# Designing a minibinder against an Acidobacteriota ABM domain-containing protein

The target is an ABM domain-containing protein from an Acidobacteriota bacterium.

Target sequence: MEPDAYLTHENLEPMRLPDLKEIFKNYDRFDIGAIGEFDVSVIVDQYAGAEASHALYPHWRGGYYYAARPKGRPDAPLSLLYVSRWSNAEHAAEFAAIYAKALSKRYERLQDAPEDGKQAPIAALQTLTGKREWLTEEGPIVIDAQGDTVVITESFDQQVAERVEAEVFGAAAAK

Starting minibinder: SKEEIIKKFMKRFERLYNRFEKKIEEIRENGGGSEKEIKNEVKAFFQLFFKILFIFILFLRIQEQ

In silico complex, binder last:
Amino acid sequence: MEPDAYLTHENLEPMRLPDLKEIFKNYDRFDIGAIGEFDVSVIVDQYAGAEASHALYPHWRGGYYYAARPKGRPDAPLSLLYVSRWSNAEHAAEFAAIYAKALSKRYERLQDAPEDGKQAPIAALQTLTGKREWLTEEGPIVIDAQGDTVVITESFDQQVAERVEAEVFGAAAAK
Amino acid sequence: SKEEIIKKFMKRFERLYNRFEKKIEEIRENGGGSEKEIKNEVKAFFQLFFKILFIFILFLRIQEQ
């Protein structure tokens, strides 16, 4: 039995993966892998409860993660990319809202990053469409829901996160 | 099924754990490895599990059933 055949890049072939090599040239890859429907059911249950999980996880249509560390900074927080696809835009937006509401449970310091302060409070939202940003003790967070796809980045530099989003949404559109 | 999920988790964990052990060995070979370097690798290993994979929470819930 070959462990790499079960957990590595083979599980990513059902989704078109973006070309992240140039964007991540100053990062060392820590891990890449697929996220399954059961993983999603646990995530949503953890943050929003069993009823929300049961309503949402059947609409999952694929996902992957990419974890990396900046070169030369071994004490830096792990930088994370999490991409998910859903049966439609409403379910993508619902997941994005659940993930956003959960951030206060994952970080000691969480500050909205929009400079003009015009965005509605996350606690009031049932869905989140478009891009929302935060700053934490472990760096920036982006959640961006466009169409049936949610892109989440944690602890990437802001410029890198913007490039990752552009590449990921370009790859998702080519489906 | 619970059995298939546990099997997939064990393969994923084994892959990541073996890579982690190899990295620790390399640190020790390259100069005895500082406690700080080892702590950094442990931090990254557990951040992957806690932030992305959620698998320890899954095991706790399976054991409670």
């Amino acid at each position: 039995m070959e462990p790499d055949a079960y957990l590595t890049h083979e599980n990513l072939e059902p989704m078109r993966l973006p070309d992240l090599k140039e964007i991540f040239k100053n990062y060392d890859r820590f891990d890449i892998g697929a996220i399954g429907e059961f993983d999603v059911s646990v995530i949503v249950d953890q943050y929003a409860g069993a009823e929300a999980s049961h309503a949402l996880y059947p609409h999952w249509r694929g996902g992957y993660y990419y974890a990396a560390r900046p070169k030369g900074r071994p004490d830096a927080p792990l930088s994370l990319l999490y991409v998910s696809r859903w049966s439609n835009a409403e379910h993508a937006a619902e997941f994005a809202a659940i993930y956003a509401k959960a951030l206060s449970k994952r970080y000691e310091r969480l500050q909205d990053a929009p400079e003009d302060g015009k965005q509605a409070p996350i606690a009031a939202l049932q869905t989140l469409t478009g891009k929302r940003e935060w700053l934490t003790e472990e760096g920036p967070i982006v959640i961006d829901a466009q169409g049936d796809t949610v892109v989440i980045t944690e602890s990437f530099d802001q410029q890198v996160a913007e490039r990752v989003e552009a590449e990921v949404f370009g790859a998702a559109a080519a489906k | 099924s619970k059995e298939e999920i546990i099997k997939k988790f064990m393969k994923r964990f084994e892959r990541l754990y073996n890579r982690f052990e190899k990295k620790i060995e390399e640190i020790r070979e390259n100069g005895g490895g500082s406690e700080k370097e080892i702590k950094n690798e442990v931090k990254a290993f557990f951040q992957l599990f806690f932030k992305i994979l959620f698998i320890f929470i899954l095991f706790l819930r399976i054991q409670e059933q």

All structures and binding effects described here are computed, and none has been measured.

## 1. K11→Q, R15→K, K51→Y

This variant is predicted to lose a great deal of strength against the baseline, which is the starting design. It cannot be placed reliably on the target. In the baseline, K11 on the binder's first helix only grazes the target, while R15 forms a salt bridge with target D31. K51, on the second helix, lies against target L80 and R106 and pairs with E138. Tyrosine cannot keep that charge pair, but its effect is not separated from the others.

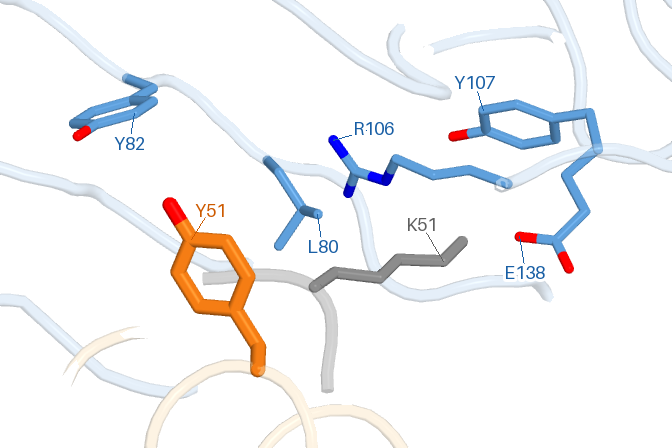
K51→Y laid onto the earlier pose near target L80, R106 and E138, with the old side chain gray, the new one orange and target residues blue. Throughout, dashed lines are the polar contacts of just the one model drawn; some don't hold up in repeat predictions, and the text doesn't count them.

## 2. N40→M, A44→E, F54→W

With these substitutions included, the binder is expected to underperform the baseline badly. All sit on the second helix, where N40 meets target P74 and D75, A44 fits against F30 and R69, and F54 rests on I43 and Y47. Every replacement is larger, so crowding is plausible, though the variant's placement is too uncertain to show it.

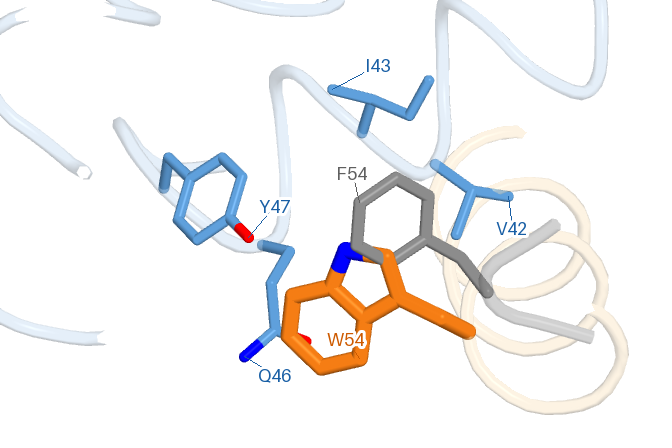
F54→W laid onto the earlier pose beside target V42, I43, Q46 and Y47.

## 3. K51→F, L58→F, R61→Q

Following these substitutions, the target is predicted to be bound worse than by the baseline. Phenylalanine at 51 gives up the charge that pairs with target E138. Binder L58, which contacts target F38 and V42, becomes bulkier, while R61 has little contact to lose. No dependable binding mode emerges, and the cause stays unresolved.

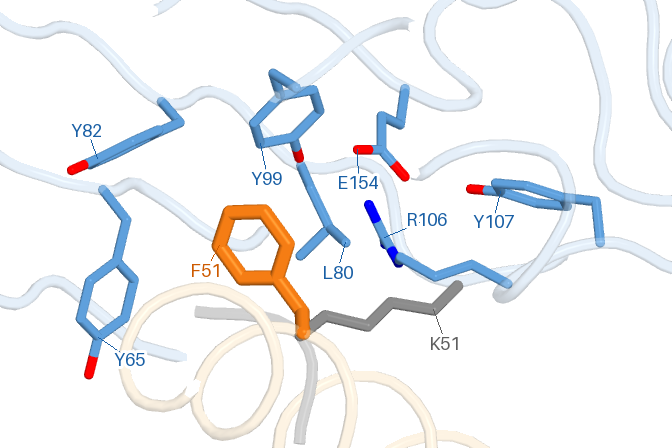
K51→F among target L80, Y82, R106 and E154.

## 4. F54→Y

The computed outcome for F54→Y is a binder roughly on par with the baseline. The ring stays against target I43 and Y47, and tyrosine adds a hydrogen bond to Y47. That bond may only repay the cost of taking a polar group out of water. The baseline keeps F54.

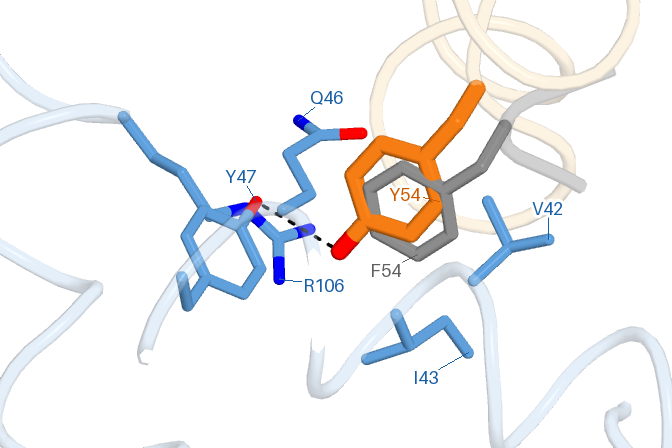
F54→Y next to target I43 and Y47.

## 5. K51→H

The modelled interaction of K51→H is far weaker than the baseline's, with no clear docking position. Histidine is shorter than lysine and mostly neutral, so it probably cannot replace both the salt bridge to target E138 and the contact with L80 and R106. This single substitution shows how sensitive position 51 is.

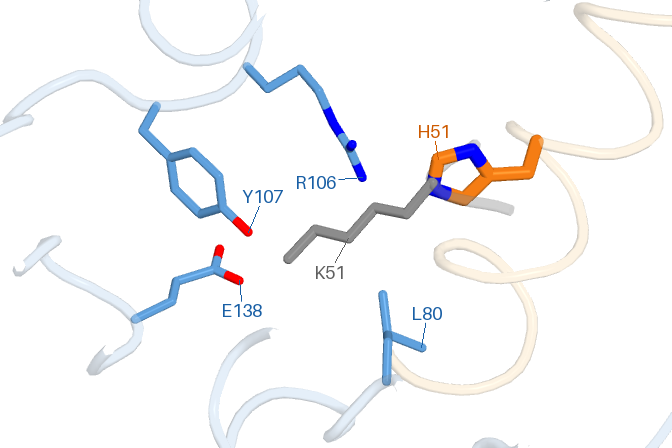
K51→H laid onto the earlier pose near target L80, R106 and E138.

## 6. R12→E, N40→F, I52→L

A binder carrying these substitutions is expected to fall far short of the baseline. R12→E puts a negative charge where the binder had a salt bridge to target D39. N40→F brings a large ring to the target's P74–D75 loop, and I52→L reshapes a contact with Y65 and L80. Charge repulsion is a reasonable suspect, but the model cannot settle on a complex that would confirm it.

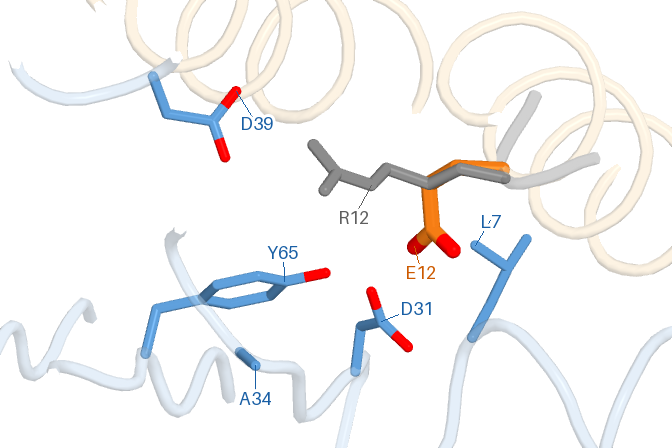
R12→E laid onto the earlier pose near target D31, D39 and Y65.

## 7. F54→W

After F54→W, the target is predicted to be bound about as well as by the baseline. The larger ring keeps target I43 and Y47 and also reaches R106, while binder Q47 loses its hydrogen bond to target E138. These changes may offset each other, and F54 stays. Since tryptophan is tolerated alone, suspicion in variant 2 moves toward N40→M and A44→E.

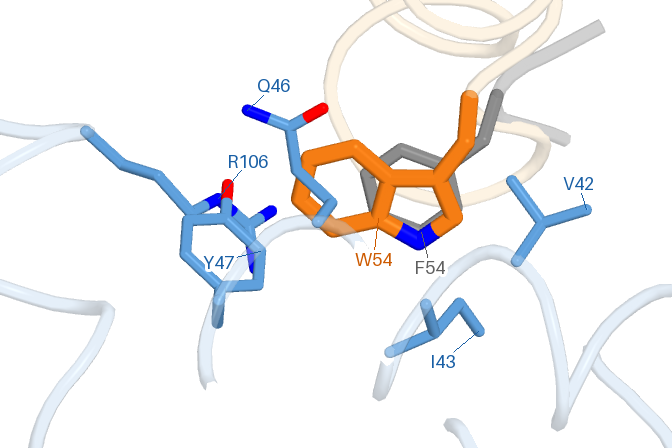
F54→W beside target I43, Y47 and R106.

## 8. K11→I, F13→I, N40→R

The prediction for this variant is a much looser binder than the baseline, with no trustworthy placement. Binder K11 and F13 hardly engage the target, so any effect from them might come through the binder's own fold. Arginine at 40 would seem to suit the nearby target D75. The contacts do not explain the drop.

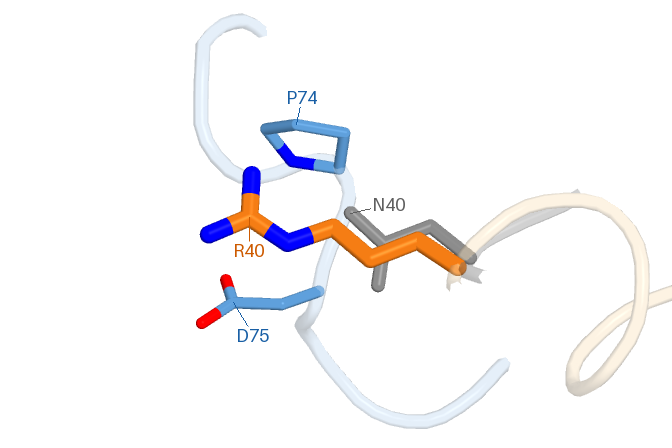
N40→R laid onto the earlier pose by target P74 and D75.

## 9. L53→F

The L53→F variant is predicted to keep the baseline's strength. Leucine and phenylalanine both lean on target Y65, and the ring finds no further partner. Extra hydrophobic bulk apparently adds little here, so L53 is retained.

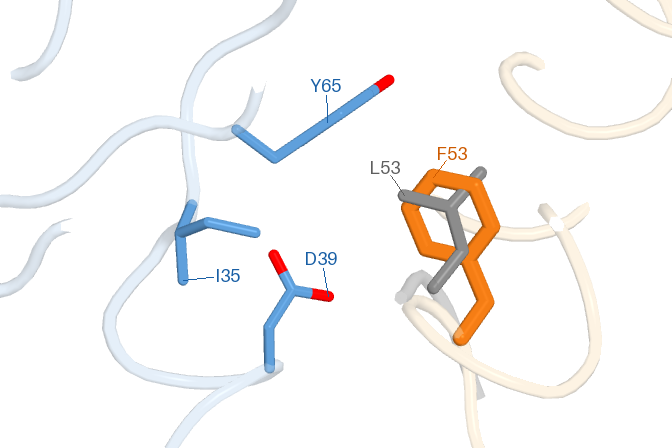
L53→F with target I35, D39 and Y65.

## 10. R19→S, F45→M, L53→V

With this set included, the binder is expected to underperform the baseline, and its position on the target becomes uncertain. Binder R19 hydrogen-bonds to the backbone of target F30 and forms a salt bridge with D31, and serine has neither the reach nor the charge to copy it. Valine also shortens the side chain facing target Y65, while F45 only brushes F30. Losing R19 is a plausible cause, though it is not tested alone.

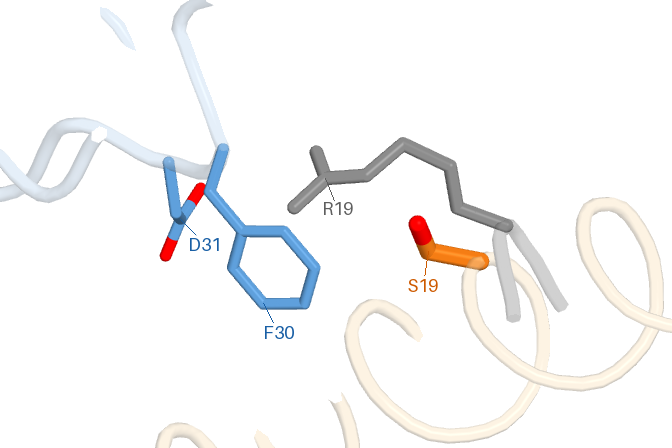
R19→S laid onto the earlier pose near target F30 and D31.

## 11. A44→E

Following A44→E, predicted binding is far worse than the baseline's, and no reliable complex forms in the model. Alanine fits close against target F30 and R69. Glutamate might look like a partner for R69, but the likelier reading is that this spot suits a small, uncharged side chain. This substitution alone could account for variant 2.

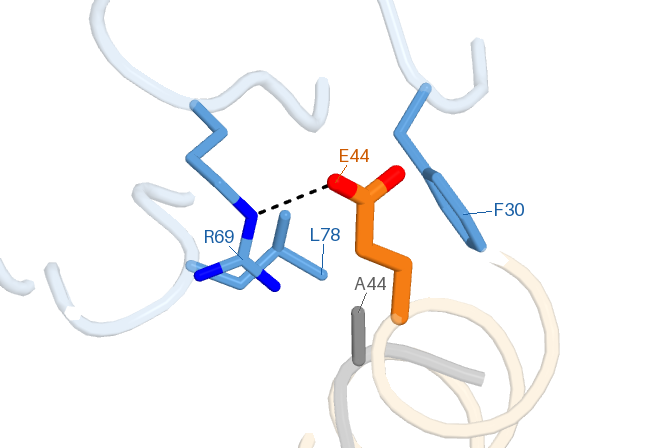
A44→E among target F30, R69 and L78.

## 12. K11→Y, E41→D, Q47→E

The computed outcome here is a binder much looser than the baseline. Binder Q47 hydrogen-bonds to target E138 and the L78 backbone, and glutamate would swap its donor amide for a charge that repels E138. E41→D shortens the side chain reaching target R69, while K11 is peripheral. With the variant's placement unresolved, these remain possible explanations.

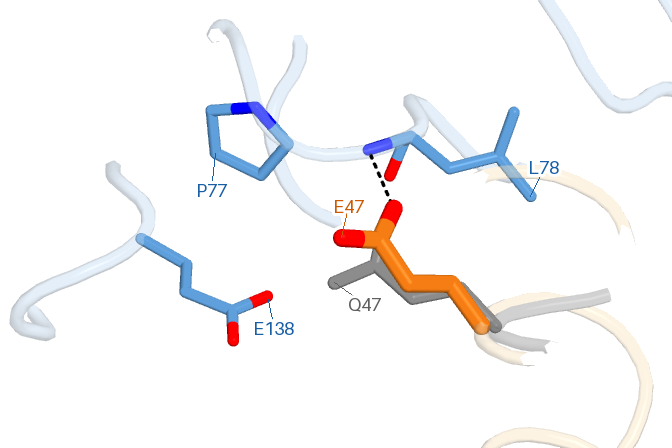
Q47→E near target P77, L78 and E138.

## 13. N40→D, E41→R, L53→Y

This variant's interaction is predicted to lose strength against the baseline. Aspartate at 40 would sit near target D75, and arginine at 41 would face its former salt-bridge partner, target R69. Both could create repulsion, while L53→Y adds a polar ring by target Y65. The docking is too doubtful to apportion the loss.

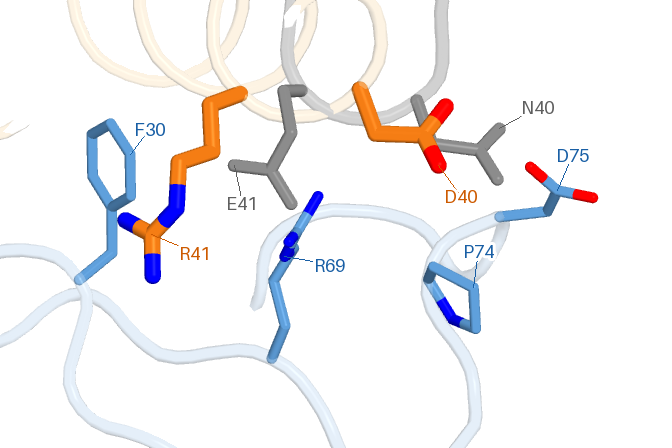
N40→D and E41→R near target R69, P74 and D75.

## 14. K8→E, R12→H, N40→R

With these substitutions, the binder is expected to outbind the baseline, and the variant becomes the new baseline. The binder shifts on the target. H12 gives up arginine's salt bridge with target D39 and instead lies against Y65 and hydrogen-bonds to it. R40 contacts target P74, while E8 has no consistent partner.

Elsewhere, binder L48 gains target A67, and K51 switches its salt bridge from E138 to E154, close to the like charge of R106. The binder's R15 and Q47 lose their links to target D31 and E138, respectively. The gain may come from the new seating as a whole, and no single substitution can be credited. N40→R also appeared in variant 8, so it is no guarantee of improvement.

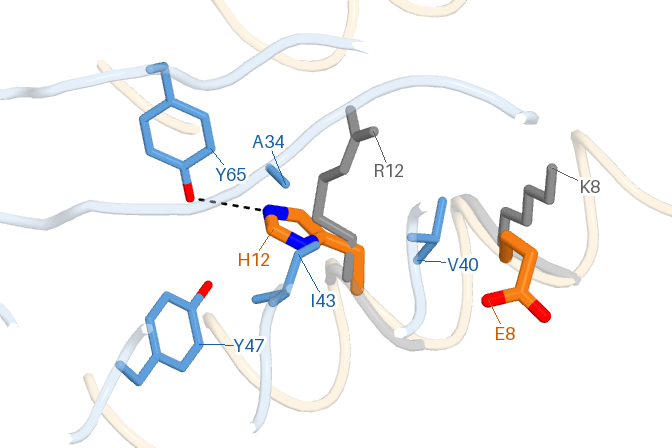
R12→H and K8→E, with the old binder laid onto the new pose, near target A34, Y47 and Y65.

## 15. K43→N

After K43→N, the target is predicted to be bound as well as by the baseline. Lysine only skims target D75, and asparagine makes no lasting contact. The binder shifts again, gaining hydrogen bonds to target Y65 and the backbones of F30 and Y57. Meanwhile, binder H12 loses its hydrogen bond to Y65, and I62 leaves target F95 and I98. The exchange appears even, and K43 stays.

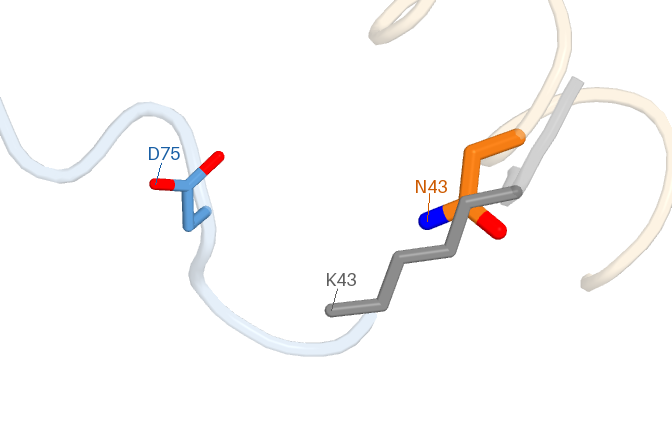
K43→N beside target D75.

## 16. R40→Q

The prediction for R40→Q is a looser binder than the baseline. Glutamine still touches target P74, and a shift in pose even brings binder F9 onto target I35 and gives K51 a hydrogen bond to Y107. These contacts do not explain the loss. A positive charge near target D75 may help in this pose, and R40 is kept.

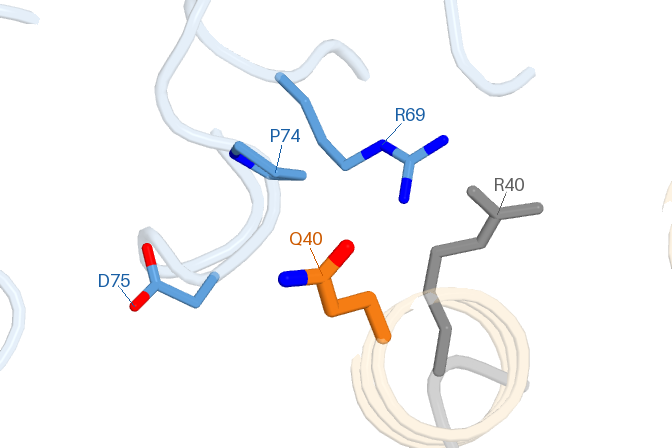
R40→Q with target R69, P74 and D75.

## 17. K51→F

The K51→F variant is predicted to gain strength over the baseline, and it is carried forward. Lysine had a salt bridge with target E154 but sat near the positive R106. Phenylalanine removes that conflict and nestles against L80, Y82 and E154, which probably outweighs the lost charge pair. Binder E8 gains a hydrogen bond to the target's G36 backbone, and R15 engages D31 and Y65, although A44 and L48 lose contact with R69 and L78, respectively.

The same substitution was part of variant 3, and tyrosine and histidine here also featured in predicted losses. Those were all built on the starting design, where K51 paired with target E138, so the benefit of a ring may depend on the shifted pose.

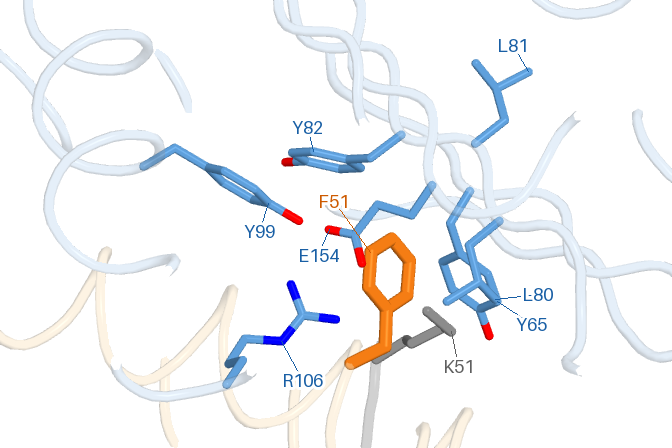
K51→F among target L80, Y82, R106 and E154.

## 18. A44→W

As long as A44→W is included, the binder is expected to underperform the baseline. Tryptophan keeps alanine's contacts with target F30 and L78, adds R69 and P74, and hydrogen-bonds to the A76 backbone. However, binder R40 loses a salt bridge it has by now formed with target D75, and E8 loses its bond to G36. A like-charge approach between binder R61 and target K105 also disappears. The bulk probably disturbs the wider fit, consistent with the glutamate result, so A44 remains.

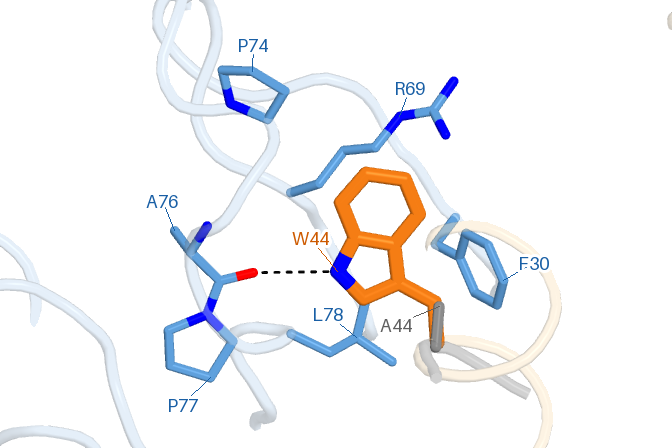
A44→W among target F30, R69, P74, A76 and L78.

## 19. F56→Y, F59→L, Q63→L

Following these substitutions near the end of the second helix, the target is predicted to be bound better than by the baseline, and all are kept. Binder Y56 preserves the contact with target I35. L59 leaves target I35 and F95, keeps W86 and picks up W60. L63 reaches target L56, where glutamine had no stable partner. A better hydrophobic fit is a reasonable inference, though the individual contributions are unknown.

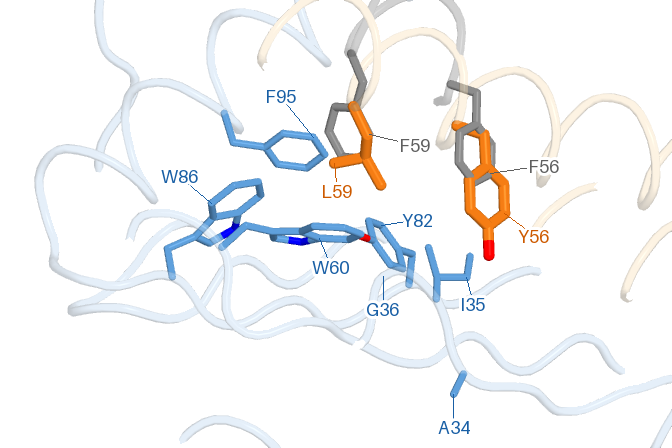
F59→L and F56→Y near target I35, W60, W86 and F95.

## What the predictions favor

Variant 19 is the best design overall, with a confidently modelled interface and far better predicted binding than the start. It carries K8→E, R12→H, N40→R, K51→F, F56→Y, F59→L and Q63→L.

Final sequence: SKEEIIKEFMKHFERLYNRFEKKIEEIRENGGGSEKEIKREVKAFFQLFFFILFIYILLLRILEQ

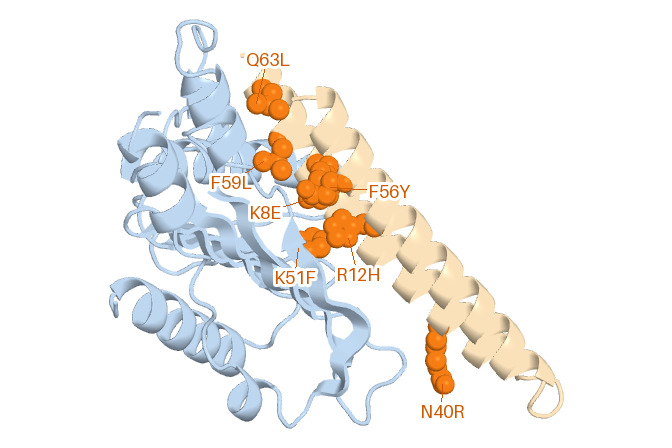
The final complex, with the target pale blue, the binder pale orange and side chains that differ from the start as orange spheres.

The predictions favor a largely hydrophobic face on the binder's second helix. In the final pose, L48 and I52 cover target Y65, and phenylalanine at 51 fits against L80 and Y82. Binder F54 and L58 now lie by target Y99, while L59, I62 and L63 extend the face over W60, W86, F95, I98 and L56. Position 44, against target F30 and L78, does best as alanine among the residues tried.

Around that face, the models favor matched polar partners: binder R15 and R19 for target D31, R40 for D75, and E41 for R69. Binder Q47 hydrogen-bonds to the target's L78 backbone, and E8 and H12 to the backbone at G36 and A34. Of these, only R40 is supported by a single substitution.

The predictions argue against bulk or negative charge at 44 and, in the final pose, against lysine at 51 beside target R106. Less directly, they discourage like charges facing target D75 or R69. Larger rings at 53 and 54 brought no predicted gain in the starting pose, and added contacts helped little when they came at the expense of others.